# Substitutions in a minibinder against Tolumonas RecX

The starting design was a 71-residue minibinder that lay with two helices against a largely helical patch of the regulatory protein RecX from Tolumonas.

Target sequence: MSLSANKKSVSPLAKVLKLLARRDHSVSELTLKLKPFYSGSEIDDVIERCLRENWLNDARFAESYIRSRSSSGYGPRRIAMELQQKGVASETIRLALREANIDWQALLLWLLERRRPLPEEPAERFKLQNMLLRRGFSPDLIQRCFFSTEI

Starting design: MPRRSREERRRAKLALLEDARDFLRDARIDMRVARRLGDREEYRAHAEFARNTRAYIRRLRAELAEIEAEG

The predicted pose of the binder on its target:
């Protein structure tokens, strides 16, 4: 057993396949995980191969990420920020959010139902609205859900 | 980097940086709330998001410095 075998015996492809077997990745996520072990040209080659084989696809990654995070109660602004951090292009994020066709109002109303009765006091209402903002819901949507039409 | 899109790239990065700073401030609030409630799992999730956001801010700042050095 060689002490240096770990540095050279694992091909970039073998490393990638092991990482992808655990979960999907964005291109940028996978690239950052490969940088400690391989040269820039080796990384470029294996990433190019992954793209051709459709083992990496940022649009697919974003779609899955959006569905998972929205199911956990996060709004589109937070999800977009998380995808930006993962290196997904802004245009890709925008399209994936649109195509997900998530009813953000229904999701927010579902979250509010779990917190009934809603606070009437201004200070407590402000705290709840700020929590929803931090979860990534827009001010306009929050306002609509607190003052939804009751006819 | 195309000279023609330099100002567009700069403006876009500044907008992302402002947004990331807001999210970082909010994540720190969420960590305090989670700690006071004794919710260790929620605290770890917010702490991870805060770490990722700080790393993203550093990347955005480095990219902005590169764009500005093109002038």
């Amino acid at each position: 057993m060689s002490l240096s075998a770990n540095k050279k015996s694992v091909s970039p492809l073998a490393k990638v396949l092991k990482l992808l077997a655990r979960r999907d990745h964005s291109v940028s996520e996978l690239t950052l995980k490969l940088k400690p072990f391989y040269s820039g040209s080796e990384i470029d080659d294996v990433i190019e191969r992954c793209l051709r084989e459709n083992w990496l696809n940022d649009a697919r990654f974003a779609e899955s990420y959006i569905r998972s995070r929205s199911s956990s109660g996060y709004g589109p602004r937070r999800i977009a920020m998380e995808l930006q951090q993962k290196g997904v292009a802004s245009e890709t994020i925008r399209l994936a959010l649109r195509e997900a066709n998530i009813d953000w109002q229904a999701l927010l109303l579902w979250l509010l139902e779990r917190r009934r009765p809603l606070p009437e006091e201004p200070a407590e209402r402000f705290k709840l609205q700020n929590m929803l903002l931090r979860r990534g819901f827009s001010p306009d949507l929050i306002q609509r859900c607190f003052f939804s039409t009751e006819i | 980097m195309p000279r023609r899109s330099r100002e567009e790239r700069r403006r876009a990065k500044l907008a992302l940086l402002e947004d990331a700073r807001d999210f970082l401030r909010d994540a720190r609030i969420d960590m305090r709330v989670a700690r006071r409630l004794g919710d260790r799992e929620e605290y770890r999730a917010h702490a991870e998001f805060a770490r990722n956001t700080r790393a993203y801010i550093r990347r955005l700042r480095a990219e902005l410095a590169e764009i500005e050095a093109e002038g």

The binder's F23, F49 and Y56 gathered around the target's M81, with F23 also touching R77 and R78, F49 touching R78 and E82, and Y56 touching Q84 and Q85. Nearby, the binder's D19 and D30 formed salt bridges to the target's R77 and R134, respectively.

All structures and binding outcomes here were computed, and none was measured in the laboratory. Each trial was compared with the parent sequence, meaning the best design up to that point.

## Trial 1: F49L

Upon F49L, the complex was predicted to form far less readily. The binder's F49, on helix 2, had rested against the target's R78, M81 and E82, whereas the variant had no reliable placement. Leucine is hydrophobic but smaller and branched, so the site probably needed the broad, flat ring.

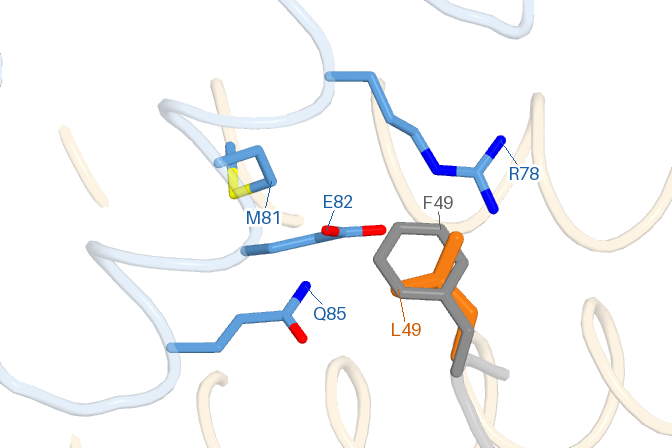
F49L beside the target's R78, M81, E82 and Q85, with the old side chain gray, the new one orange and target residues blue. Dashes in these pictures mark polar contacts in a single prediction; a bond that most other predictions lack is treated as absent in the text.

## Trial 2: F49Y

The F49Y variant was expected to bind far less tightly than the parent sequence, and its position on the target was uncertain. Tyrosine kept the ring that had met the target's R78, M81 and E82, adding only a hydroxyl. That group may have lacked room or a hydrogen-bonding partner.

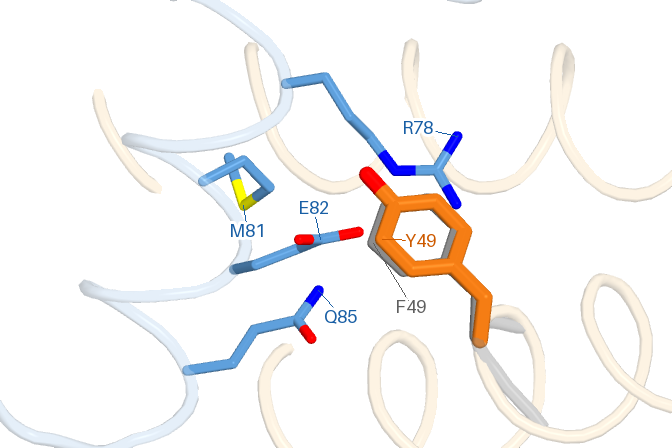
F49Y overlaid on the earlier pose, with the target's R78, M81, E82 and Q85.

## Trial 3: F23E

Variant F23E behaved in the model as a severely compromised binder, without a dependable pose. On helix 1, F23 had lain against the target's R77, R78 and M81. Glutamate might seem a natural partner for arginines, but their long side chains also offer surface for a ring to cover. Losing that packing probably outweighed any charge attraction.

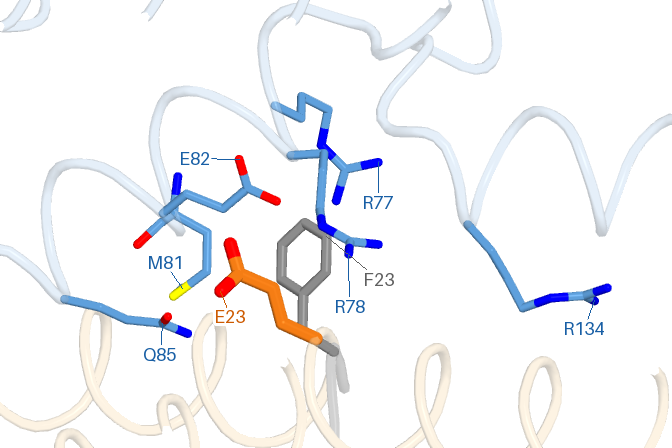
F23E overlaid on the earlier pose, with the target's R77, R78, M81, E82, Q85 and R134.

## Trial 4: D30A and Y56S

Combining D30A and Y56S was strongly negative for computed binding, and no convincing complex emerged. Alanine removed the helix 1 charge that paired with the target's R134, while serine removed the helix 2 ring that covered M81, Q84 and Q85. Either loss could have been responsible.

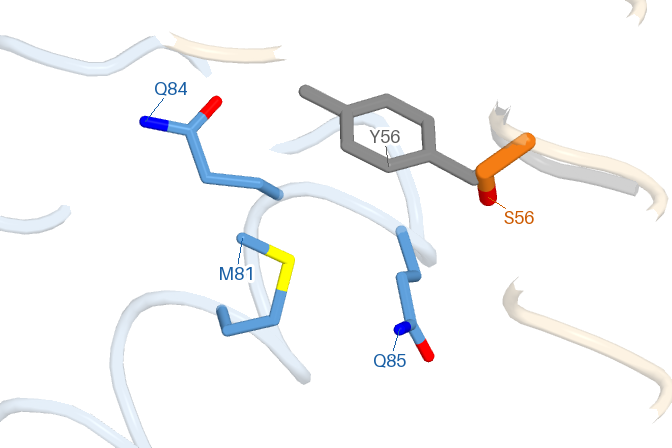
Y56S overlaid on the earlier pose, with the target's M81, Q84 and Q85.

## Trial 5: D30F

Upon D30F, the modelled complex formed far less readily and could not be positioned with confidence. The binder's D30 had both touched the target's R134 and formed a salt bridge with it. Although rings can stack on arginine, the lost charge or added bulk apparently cost more than any stacking could return.

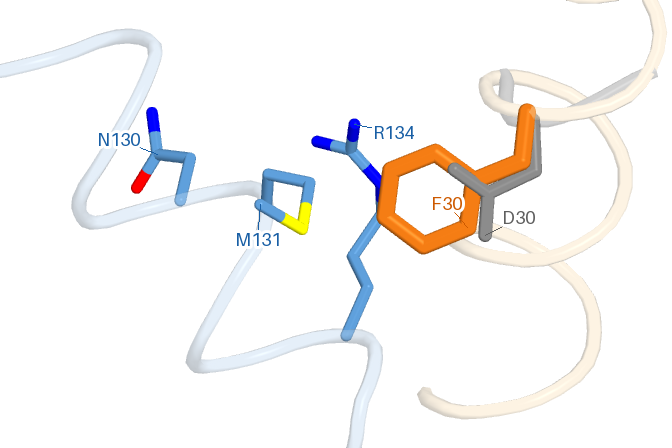
D30F overlaid on the earlier pose, with the target's N130, M131 and R134.

## Trial 6: R4P

The R4P variant was predicted to bind more tightly than the parent sequence, and replaced it. Position 4 lay in a loop near the binder's N-terminus, where neither arginine nor proline made lasting contact with the target. Proline restricts backbone motion, but the contacts did not explain the gain.

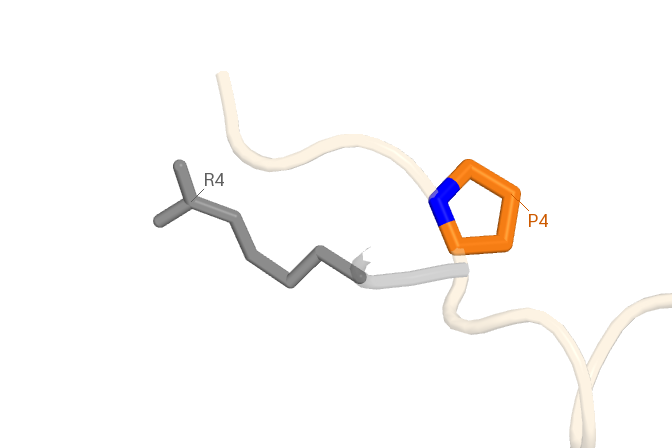
R4P, with the old binder overlaid on the new pose and no target residue near enough to draw.

## Trial 7: Y56F

Variant Y56F behaved in the model as a greatly improved binder and became the parent sequence, retaining R4P. Phenylalanine lay against the same target residues as tyrosine had: M81, Q84 and Q85. The substitution removed only the hydroxyl, suggesting that the ring did the useful work and that the polar group had been costly to accommodate.

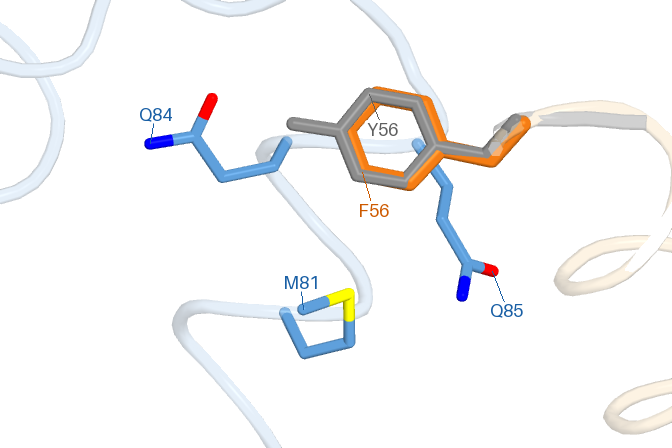
Y56F beside the target's M81, Q84 and Q85.

## Trial 8: D19E and H46Q

Together, D19E and H46Q were positive for computed binding, and both entered the parent sequence. On helix 1, D19 had formed a salt bridge with the target's R77, whereas the longer E19 leaned against M81. On helix 2, H46 had only grazed the target's Y74, whereas Q46 hydrogen-bonded to Y74 and R78.

Glutamine's flexible amide can both donate and accept hydrogen bonds, which plausibly suited this polar spot. Neither substitution was tried alone, however, so the gain could not be assigned to one.

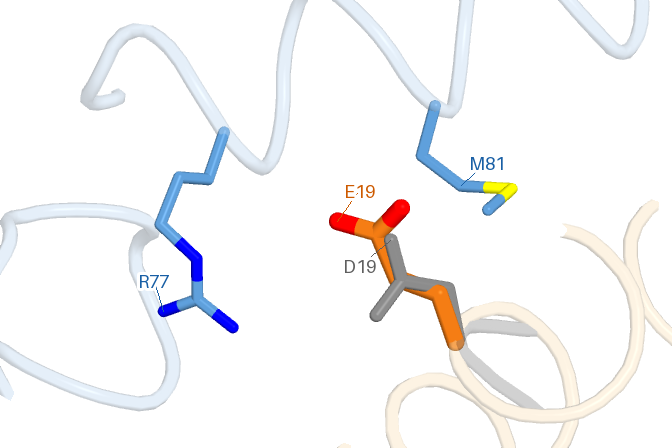
D19E beside the target's R77 and M81.

## Trial 9: E42Q and F49H

With E42Q and F49H, the complex was predicted to form far less readily, and its arrangement was unresolved. In the parent sequence, E42 on helix 2 formed a salt bridge with the target's R135, and F49 touched Q85 as well as R78, M81 and E82. Glutamine neutralized the acid, and histidine supplied a smaller, more polar ring. Both changes may have contributed.

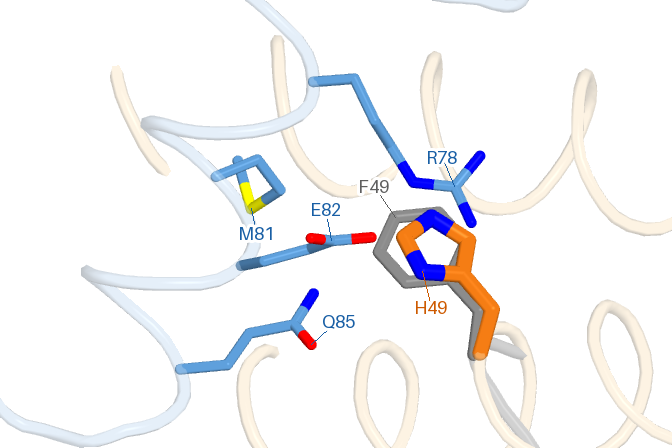
F49H overlaid on the earlier pose, with the target's R78, M81, E82 and Q85.

## Trial 10: F23N

The F23N variant was expected to bind much less tightly than the parent sequence and had no trustworthy pose. A short, polar asparagine could hardly replace the ring spanning the target's R77, R78 and M81. Since a neutral residue fared poorly just as glutamate had, lost packing seemed a likelier common cause than charge.

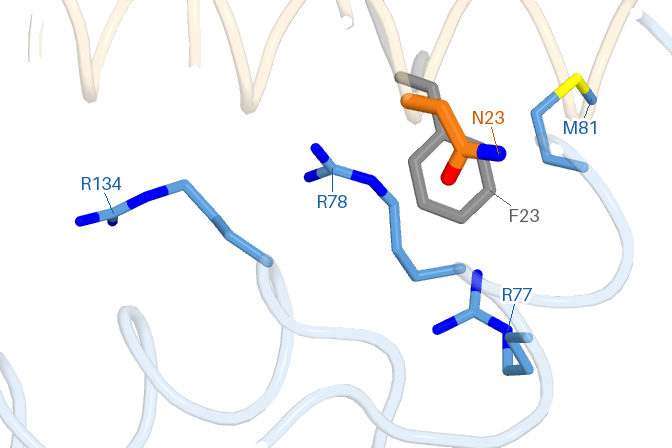
F23N overlaid on the earlier pose, with the target's R77, R78, M81 and R134.

## Trial 11: F56E

Variant F56E was modelled as a badly compromised binder with no settled position. It put a carboxylate where the ring had covered the target's M81, Q84 and Q85. Glutamines can hydrogen-bond to an acid, but this result and Y56F both suggested that the site preferred a nonpolar surface.

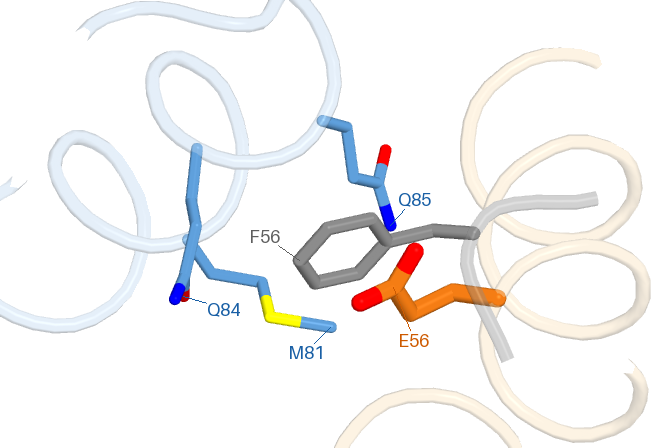
F56E beside the target's M81, Q84 and Q85.

## Trial 12: R59Q

Computed binding was essentially flat for R59Q, and the parent sequence kept its arginine. On helix 2, R59 had hydrogen-bonded to the backbone of the target's Q85, while the shorter glutamine made no persistent contact. That bond apparently contributed little, perhaps because water could satisfy the same groups.

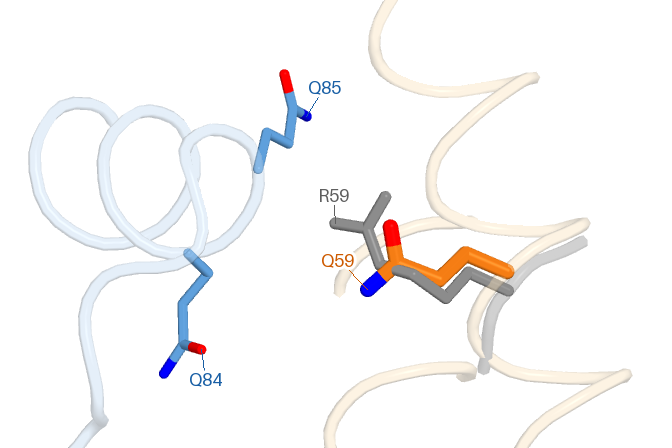
R59Q beside the target's Q84 and Q85.

## Trial 13: D30E and F49D

Upon D30E and F49D, the modelled complex formed far less readily, leaving the new contacts unknown. E30 kept the charge that had paired with the target's R134 but lengthened the side chain. D49 replaced the ring on the target's R78, M81, E82 and Q85 with a short acid that E82 might repel. Earlier trials made position 49 the likelier cause, although D30E was never tested alone.

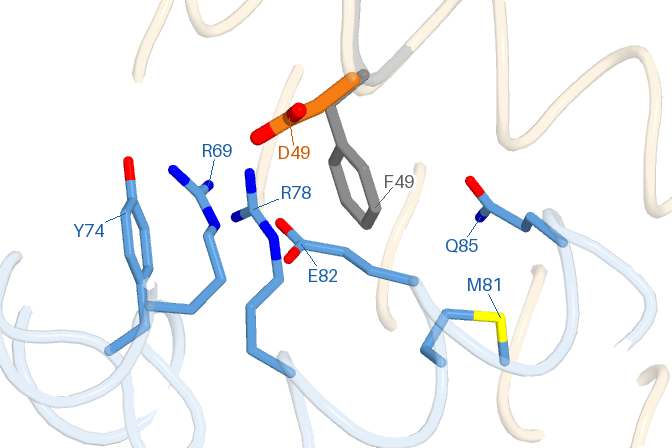
F49D overlaid on the earlier pose, with the target's R69, Y74, R78, M81, E82 and Q85.

## Trial 14: L16Y and Q46F

The variant carrying L16Y and Q46F was predicted to bind far less tightly than the parent sequence and could not be placed reliably. Tyrosine enlarged the helix 1 side chain that had touched the target's Q84, and phenylalanine could not make Q46's hydrogen bonds to Y74 and R78. Crowding, lost polar contacts or both could account for the result.

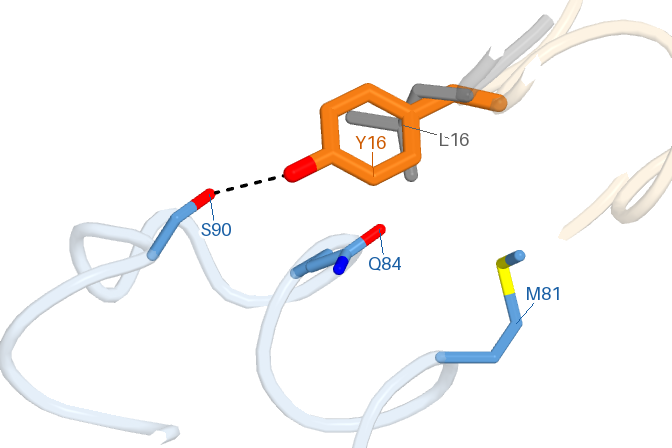
L16Y beside the target's M81, Q84 and S90.

## Trial 15: D26S and F56N

The variant with D26S and F56N behaved in the model as a much weaker binder of uncertain orientation. Serine removed a helix 1 acid that had rested against the target's R134, and asparagine removed the ring over M81, Q84 and Q85. The latter change fitted the pattern at position 56, but the two effects could not be separated.

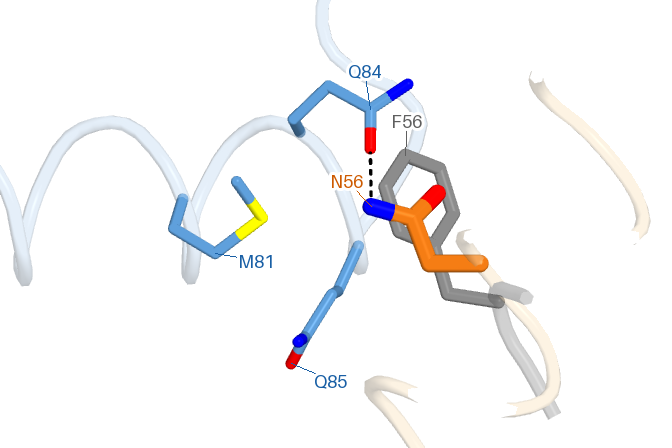
F56N beside the target's M81, Q84 and Q85.

## Trial 16: F23P

F23P was strongly negative for computed binding and yielded no credible pose. It removed the aromatic surface that had met the target's R77, R78 and M81. Proline also lacks the backbone NH needed for helical hydrogen bonding, so it may have distorted helix 1 as well.

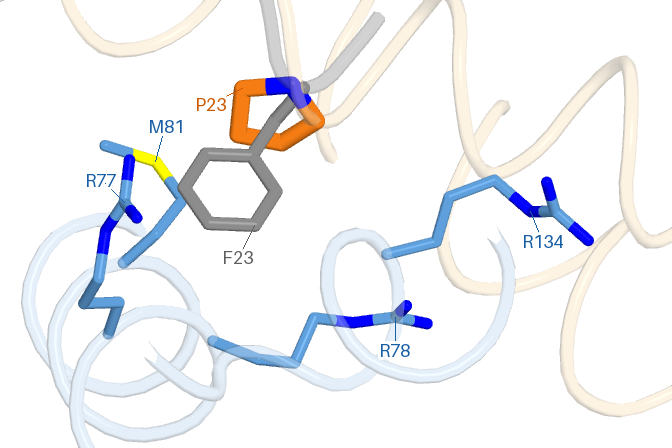
F23P overlaid on the earlier pose, with the target's R77, R78, M81 and R134.

## The final design

The best design came from trial 8 and carried R4P, D19E, H46Q and Y56F. Its interface was modelled with confidence, and its predicted binding was far better than that of the starting design.

Final sequence: MPRPSREERRRAKLALLEEARDFLRDARIDMRVARRLGDREEYRAQAEFARNTRAFIRRLRAELAEIEAEG

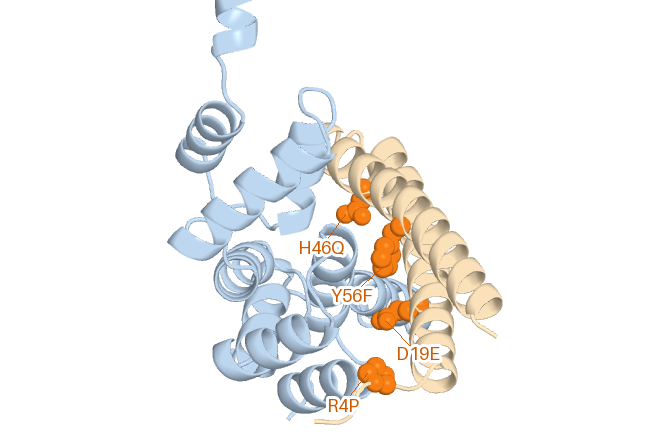
The final complex, with the target pale blue, the binder pale orange and the side chains that differ from the start shown as orange spheres.

## What this target wants from a binder

The predictions favored phenylalanine at binder positions 23, 49 and 56, covering the target's M81 and the neighbouring side chains of R77, R78, E82, Q84 and Q85. The preference was narrow: tyrosine was much poorer at both 49 and 56, as was leucine at 49.

Around these rings, the favored design placed D30 against the target's R134, E42 against R135 and Q46 within hydrogen-bonding reach of Y74 and R78. Only position 30 of these was changed alone, so the case for E42 and Q46 was less certain. The binder's R59 hydrogen bond appeared dispensable, and the predicted benefit of P4 remained unexplained.

Overall, the predictions favored keeping the three nonpolar rings and their polar border, while avoiding small or polar replacements for the rings, a bulky hydrophobic residue at position 30, and proline within the contact helix at position 23.